# Mutating a nanobody against ribosomal protein bL21

The target is the bacterial large ribosomal subunit protein bL21: MYAVIESGGKQHRVVEGETLKLEKIDVPTGGSIEFDRVLLIGGDSVKIGTPLVAGGKVTAEVVAHGRHGKIKIVKFNRRKHYRRETGHRQWYTEVKITGITA

The starting binder is a nanobody, numbered sequentially along its chain: QVQLVESGGGLVQPGGSLRLSCAASGFTLYDLMNYWVRQAPGKGPEWLSHMEANSDPTKYTDSVKGRFTISRDNAKNTLYLQMNSLKPDDTAVYYCVALNLDREVKIYWGQGTQVTVSS

Folding the sequences together gives this model.
């Protein structure tokens, strides 16, 4: 059994017991989250929403908060011999899925 | 760029048959989850049948099992629903739905085709 949830403007496929990284959620590590934007619950049978599955909920526990890995870009300026690293790294919240309810 | 286009709907008498088609463009149906879903007036969406990504096995909801058959022609990139022994309760808009679980997760809906079962 799996669900498709919407979080942070993105859709994610989740299964119970899975860990995944989501857009930042302001809940402390060890805290519980309830996702109520469930678009689909799949398996042997399917519930699909237009857009949300009525009564659909996914529960999770916050495992960690972090920042996405920075893409390494090496720029070489022959005239000044310097290296400039710029980037905006987005925060993520890593969660463990604890339950999927239809 | 990505499209699902349903066809084959219409008016049919109880006990009759229809074959719905869903032509896909912009992606390969075999690589996605493929669903048939219907929505009757004033009701929520009802999943009818699906085929798994990269696989041939089929699943059906109980109310259509034995009457409806889902199939896929990979050469034509087209999904089908053969509907037999139709009942007035089968009256609805029928949608083809594809779900990408492999890269960016995304649900794609067709425009729907009307099926009316009436005397």
């Amino acid at each position: 059994m799996y669900a498709v949830i919407e979080s942070g403007g993105k859709q994610h496929r989740v299964v119970e017991g899975e860990t995944l990284k989501l857009e930042k959620i302001d809940v402390p590590t060890g805290g519980s989250i309830e996702f109520d934007r469930v678009l689909l619950i799949g398996g042997d049978s399917v519930k699909i929403g237009t857009p949300l599955v009525a009564g659909g909920k996914v529960t999770a526990e916050v495992v960690a908060h972090g920042r996405h890995g920075k893409i390494k870009i090496v720029k070489f300026n022959r005239r000044k011999h310097y290296r400039r690293e710029t980037g905006h790294r987005q925060w993520y919240t890593e969660v463990k899925i604890t339950g999927i309810t239809a | 760029q990505v499209q699902l286009v349903e066809s084959g709907g219409g008016l049919v008498q109880p006990g009759g048959s229809l074959r719905l088609s869903c032509a896909a463009s912009g992606f390969t149906l075999y690589d996605l989850m493929n669903y048939w879903v219907r929505q009757a007036p004033g009701k929520g969406p009802e999943w009818l049948s699906h085929m798994e990504a990269n696989s041939d096995p089929t699943k059906y909801t109980d109310s259509v099992k034995g009457r409806f058959t889902i199939s896929r022609d990979n050469a034509k990139n087209t999904l089908y629903l053969q509907m037999n022994s139709l009942k007035p309760d089968d009256t609805a808009v029928y949608y083809c739905v594809a779900l990408n679980l492999d890269r960016e997760v995304k649900i794609y809906w067709g425009q729907g085709t009307q099926v009316t079962v009436s005397s």

All structures and effects described here come from computational prediction, not measurement, and real binding may differ.

1. The predicted verdict on V97L is reduced binding. Val97, at the base of the binder's CDR3, only grazes target Ile48. Leucine packs against it properly, but the binder's framework Pro45 loses its own contact with Ile48. The larger side chain may simply displace a useful neighbor, and the starting design remains the running best.

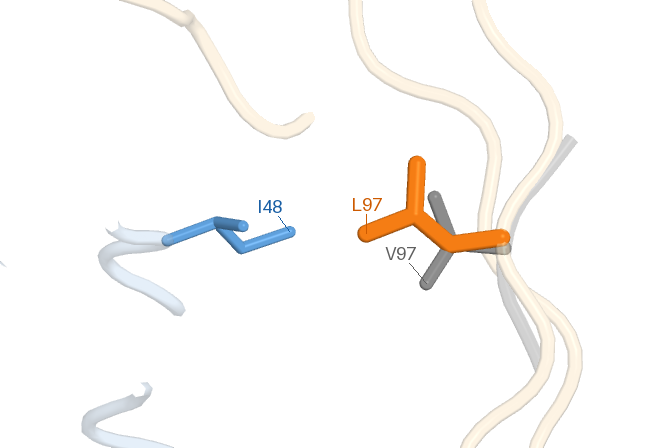
V97L beside target Ile48, with the old side chain gray, the new one orange and the target's residues blue. The close-ups each come from a single predicted structure, whose polar contacts are dashed; a bond that most other predictions lack is treated as absent in the text.

2. For the M33D + D102K + K106R + I107L variant, predicted binding stays about the same. Binder positions 33 (CDR1) and 106 (CDR3) still only brush target Tyr2 and Gln11, respectively, and 102 (CDR3) still has no steady contact. Leu107, also in CDR3, keeps isoleucine's packing on target Leu40, reaches Leu39 and makes a backbone hydrogen bond to Gln11. Binder Tyr35 also gains Leu40, but the binder's Leu99, Leu101 and Val105 lose some packing. Gains and losses may cancel, and the mutations are not retained.

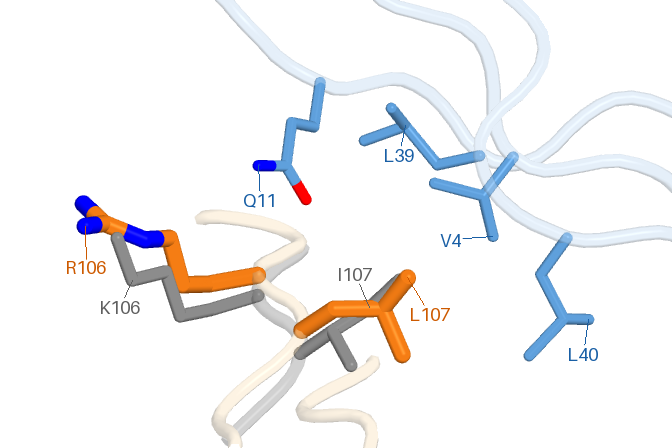
I107L and K106R with target Val4, Gln11, Leu39 and Leu40.

3. I107N yields a binder expected to grip the target far less firmly than the running best. Ile107 rests on target Leu40, whereas the asparagine variant has no reliable bound structure. A polar amide is probably a poor partner for this hydrophobic surface.

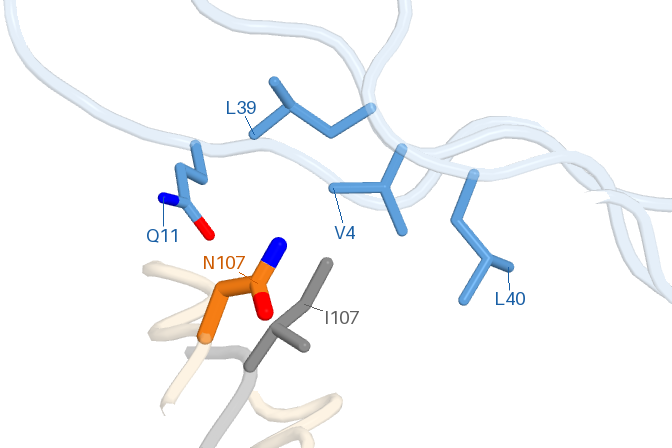
I107N with target Val4, Gln11, Leu39 and Leu40.

4. The computed verdict on K106S is reduced binding. Serine, like lysine, scarcely meets target Gln11, while contact with target Ile48 passes from binder Pro45 to Tyr35. The local contacts do not explain the loss, though lysine's length or charge may contribute.

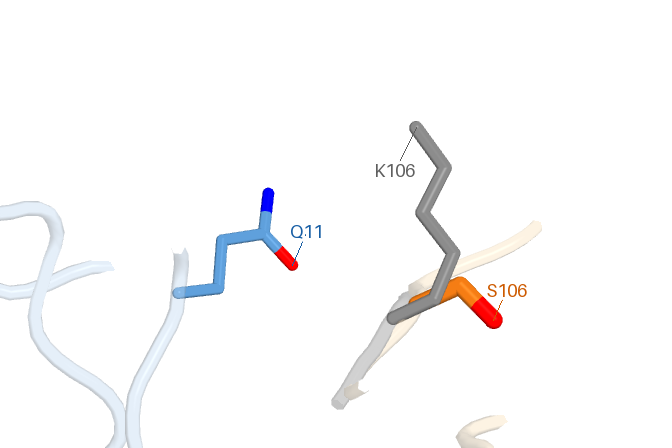
K106S beside target Gln11.

5. For the V105L variant, predicted binding deteriorates sharply. Val105, in the binder's CDR3, lies against target Val4, Gln11 and His12. With leucine, no dependable complex emerges, so the cause is unclear. Both residues are hydrophobic, which hints at a problem of fit in this particular background.

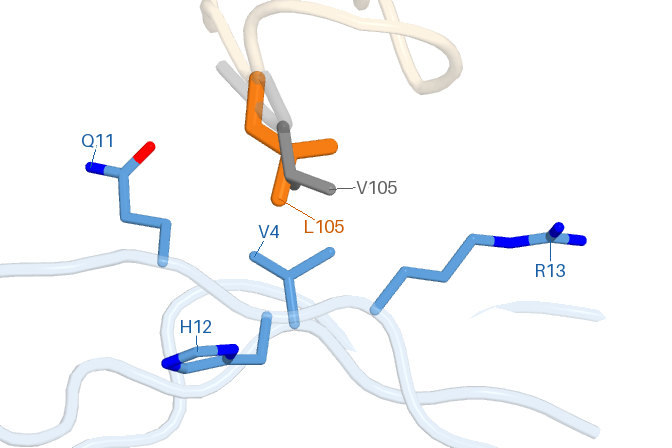
V105L with target Val4, Gln11, His12 and Arg13.

6. K106N yields a binder predicted to hold the target less firmly than the running best. The marginal contact with target Gln11 is unchanged. As with serine, a shorter, neutral side chain serves less well than lysine, for reasons the contacts do not reveal.

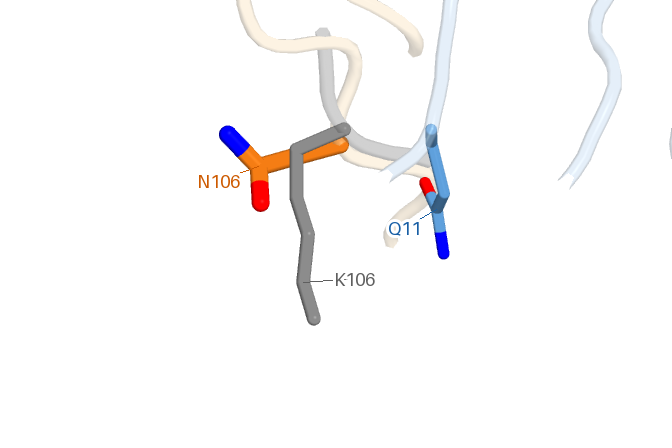
K106N beside target Gln11.

7. The modelled verdict on M33L is weaker binding. Both side chains only skim target Tyr2. Exchanging flexible methionine for branched leucine adds no packing, and no changed contact accounts for the decline.

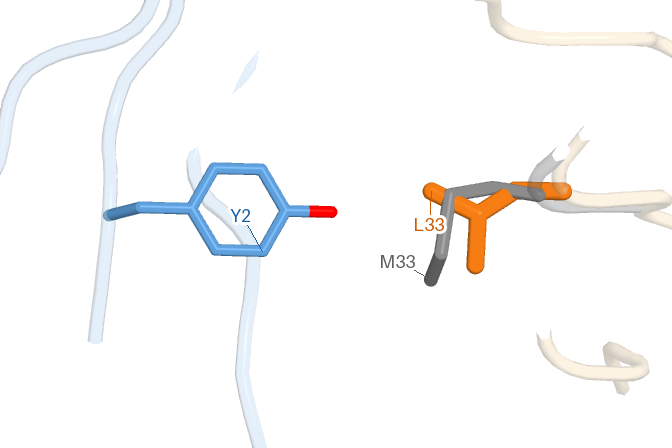
M33L beside target Tyr2.

8. For the D102G variant, binding is predicted to improve. Neither aspartate nor glycine makes a steady contact with the target, so the benefit is presumably indirect. Glycine removes a charge and permits backbone angles that other residues disfavor, which may help CDR3 settle against the target. This variant becomes the running best.

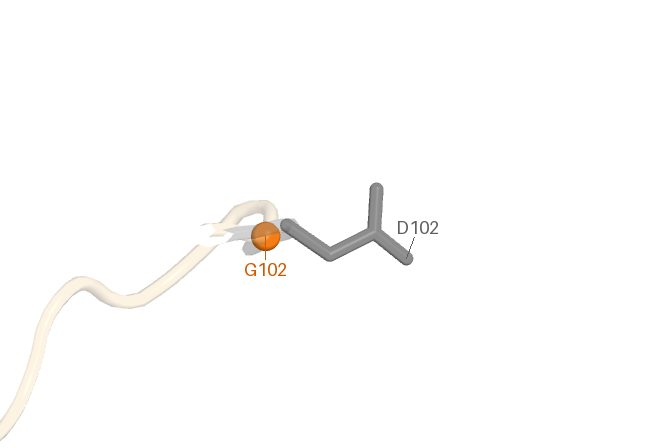
D102G, with no target residue near enough to be drawn.

9. R103G yields a binder expected to grip about as firmly as the running best. This CDR3 position has no lasting target contact before or after. A glycine next door evidently does not repeat the benefit seen at 102, and Arg103 stays.

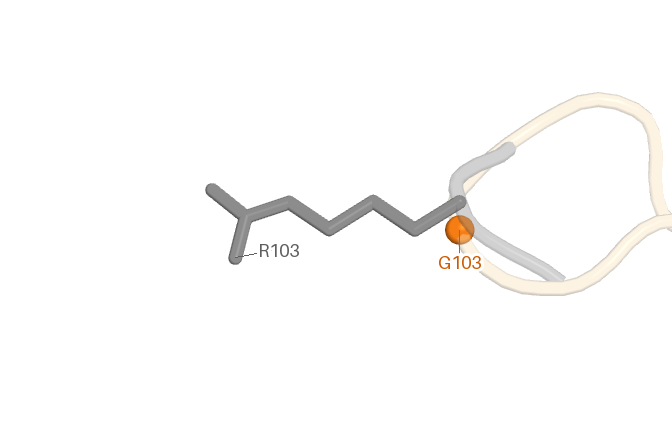
R103G, with no target residue close enough to appear.

10. The predicted verdict on I107L is improved binding. In the running best, Ile107 packs on target Leu39 and Leu40 and makes a backbone hydrogen bond to Gln11. Leucine keeps the bond but loses that packing. Binder Pro45 gains target Gly49, while binder Leu99 leaves target Tyr2 and Leu40, and binder Leu101 leaves Tyr2. These contacts do not readily explain the gain, although leucine's different branching may seat the loop more comfortably. I107L joins D102G in the running best.

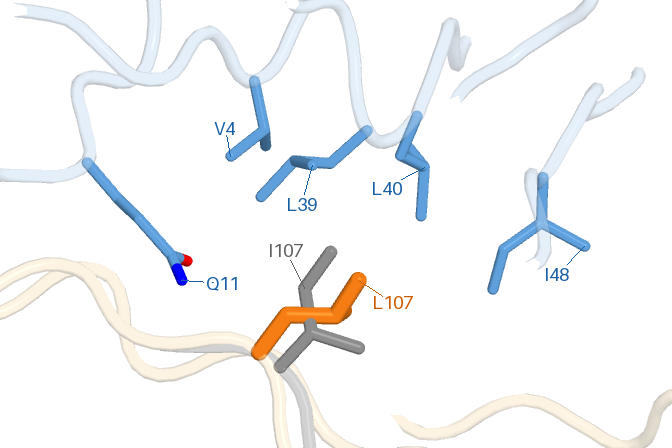
I107L with target Val4, Gln11, Leu39, Leu40 and Ile48.

11. For the K106R variant, predicted binding is essentially unchanged. Arginine touches target Gln11 as lightly as lysine does. It preserves the length and positive charge that serine and asparagine lack, which may be why it is tolerated. The running best keeps Lys106.

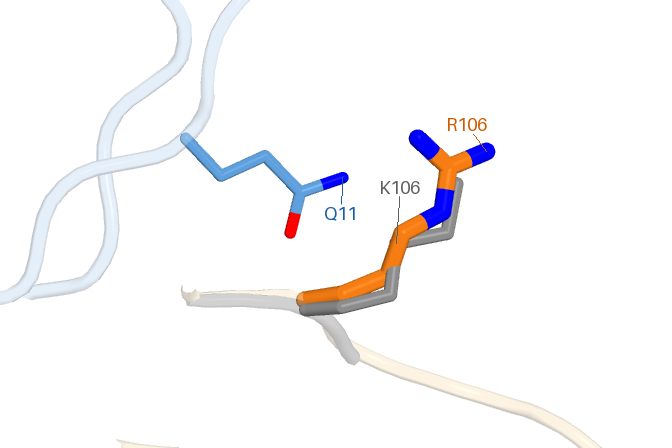
K106R beside target Gln11.

12. M33E + P57D + R103G + K106E yields a binder predicted to grip far less firmly than the running best. Binder positions 33 and 106 remain at the fringe of target Tyr2 and Gln11, while 57 (CDR2) and 103 make no steady contact. Elsewhere, binder Lys59 trades its salt bridge with target Asp44 for a hydrogen bond to the backbone of Gly43. The binder's Pro45 and Val97 lose target Ile48, though its Tyr35 gains Ile48 and its Leu99 gains Leu40. Every mutation makes the binder more negative, and the charge reversal at 106 is a plausible culprit, but this variant cannot isolate it.

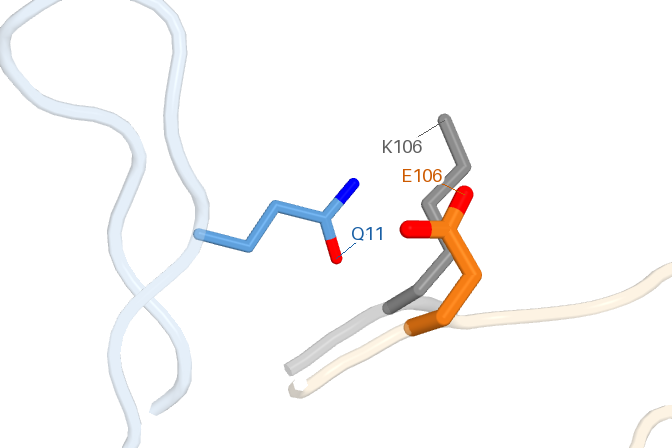
K106E beside target Gln11.

13. The computed verdict on L99G is greatly reduced binding. Leu99, in the binder's CDR3, packs on target Val4, and glycine has no side chain to replace it. Binder Tyr35 also loses its hydrogen bond to target Tyr2 and its packing on Leu40, and binder Val37 loses target Ile48. New contacts from the binder's Tyr35, Leu101 and Val105 do not compensate. The leucine appears to support the arrangement of the wider interface.

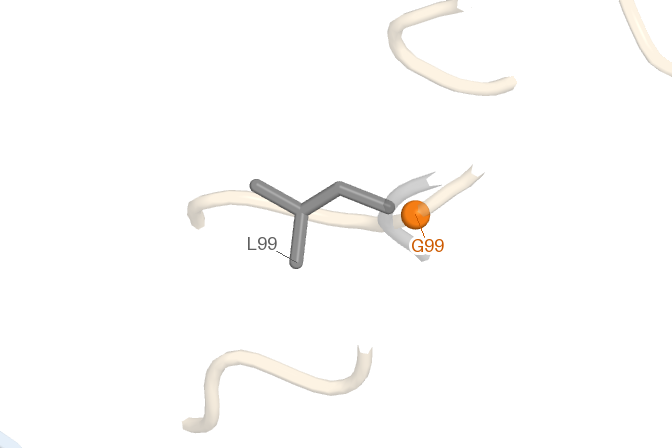
L99G, with the old binder laid onto the new pose and no target residue near enough to be drawn.

14. For the L107W variant, modelled binding deteriorates severely. Tryptophan hydrogen bonds to target Gln11, as leucine's backbone did, and packs on Leu40. Binder Leu101 regains target Tyr2, but binder Tyr35 loses Leu40 and binder Pro45 loses Ile48 and Gly49. The bulky ring probably makes its own contacts at the expense of its neighbors.

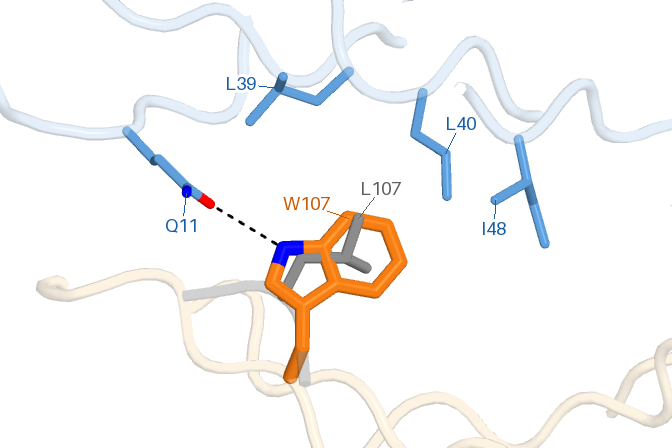
L107W with target Gln11, Leu39, Leu40 and Ile48.

15. L32A + M33E + P57D + K106R yields a binder expected to grip more firmly than the running best. Binder positions 32 (CDR1) and 57 have no steady contact either way, and 33 and 106 still just graze target Tyr2 and Gln11. The visible gain lies elsewhere, as binder Leu107 now packs on target Leu40. No single mutation can be credited, and all four are carried forward. M33E and P57D also occur in variant 12, so they are not invariably harmful, which adds to the suspicion of K106E.

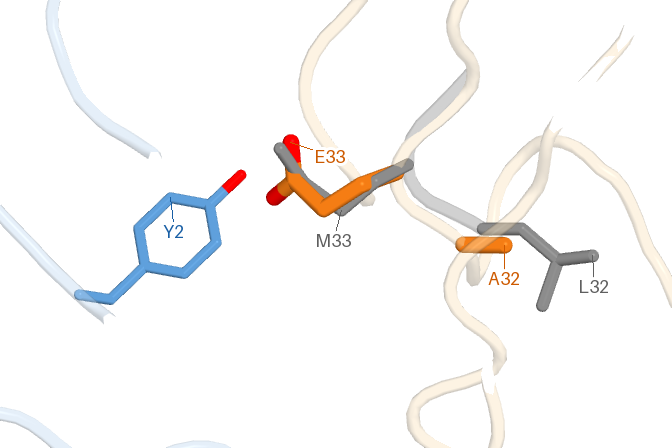
M33E and L32A with target Tyr2.

16. The predicted verdict on V105L, in the new background, is roughly unchanged binding. Val105 now packs on target Gln11 and His12, but not Val4. Leucine keeps these contacts and reaches Arg13, while binder Arg106 settles on Gln11. The added packing brings no clear benefit, so Val105 stays. The contrast with variant 5 suggests that tolerance for leucine depends on how the surrounding loop sits.

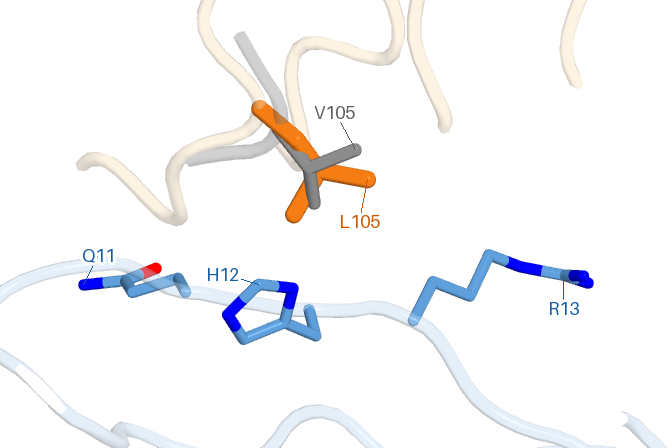
V105L with target Gln11, His12 and Arg13.

17. For the L107Q variant, predicted binding falls steeply. Leu107 combines a backbone hydrogen bond to target Gln11 with packing on Leu40, whereas glutamine gives no trustworthy complex. Together with the asparagine and tryptophan results, this suggests that the site calls for a medium-sized aliphatic side chain.

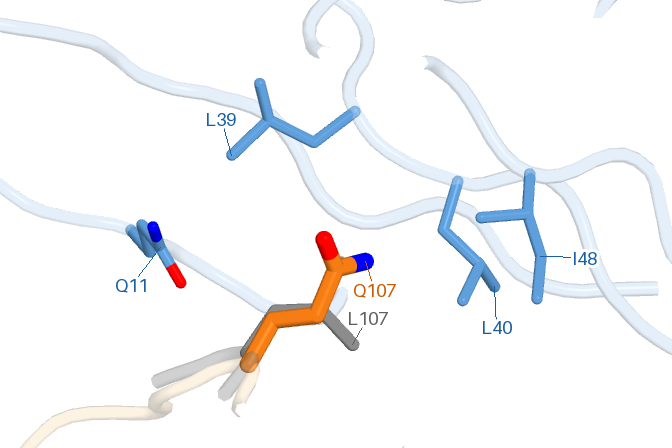
L107Q with target Gln11, Leu39, Leu40 and Ile48.

The best design overall is variant 15, which carries L32A + M33E + P57D + D102G + K106R + I107L. Its interface is modelled with confidence, and it is predicted to bind far better than the starting design.

Its sequence is: QVQLVESGGGLVQPGGSLRLSCAASGFTLYDAENYWVRQAPGKGPEWLSHMEANSDDTKYTDSVKGRFTISRDNAKNTLYLQMNSLKPDDTAVYYCVALNLGREVRLYWGQGTQVTVSS

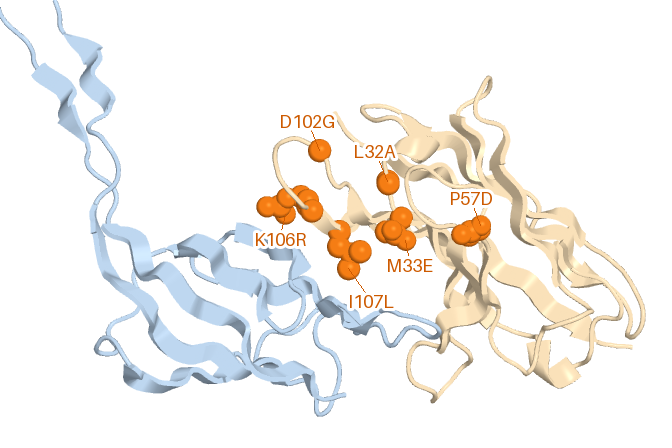
The final complex, with the target pale blue, the binder pale orange and the side chains that differ from the start shown as orange spheres.

For this target, the predictions favor a largely hydrophobic binding face with a few polar anchors. The binder's Val37, Pro45, Val97 and Trp109 gather around target Ile48, and its Tyr35, Trp47 and His50 cover target Val46. Binder Tyr35 also hydrogen bonds to target Tyr2, and binder Lys59 forms a salt bridge with target Asp44. Of these binder positions, only 97 is varied, and there valine is preferred to leucine.

In the rest of CDR3, the predictions favor leucine at 99 against target Val4 and Arg13, valine at 105 against target Gln11 and His12, and leucine at 107 against target Leu40, with its backbone bonded to Gln11. They also favor glycine at 102 and lysine or arginine at 106, although neither position makes substantial contact. They disfavor removing the side chain at 99, placing an amide or a bulky ring at 107, and putting short neutral residues, or possibly acidic ones, at 106. Extra packing by one residue is no assurance of better predicted binding, particularly when its neighbors lose theirs.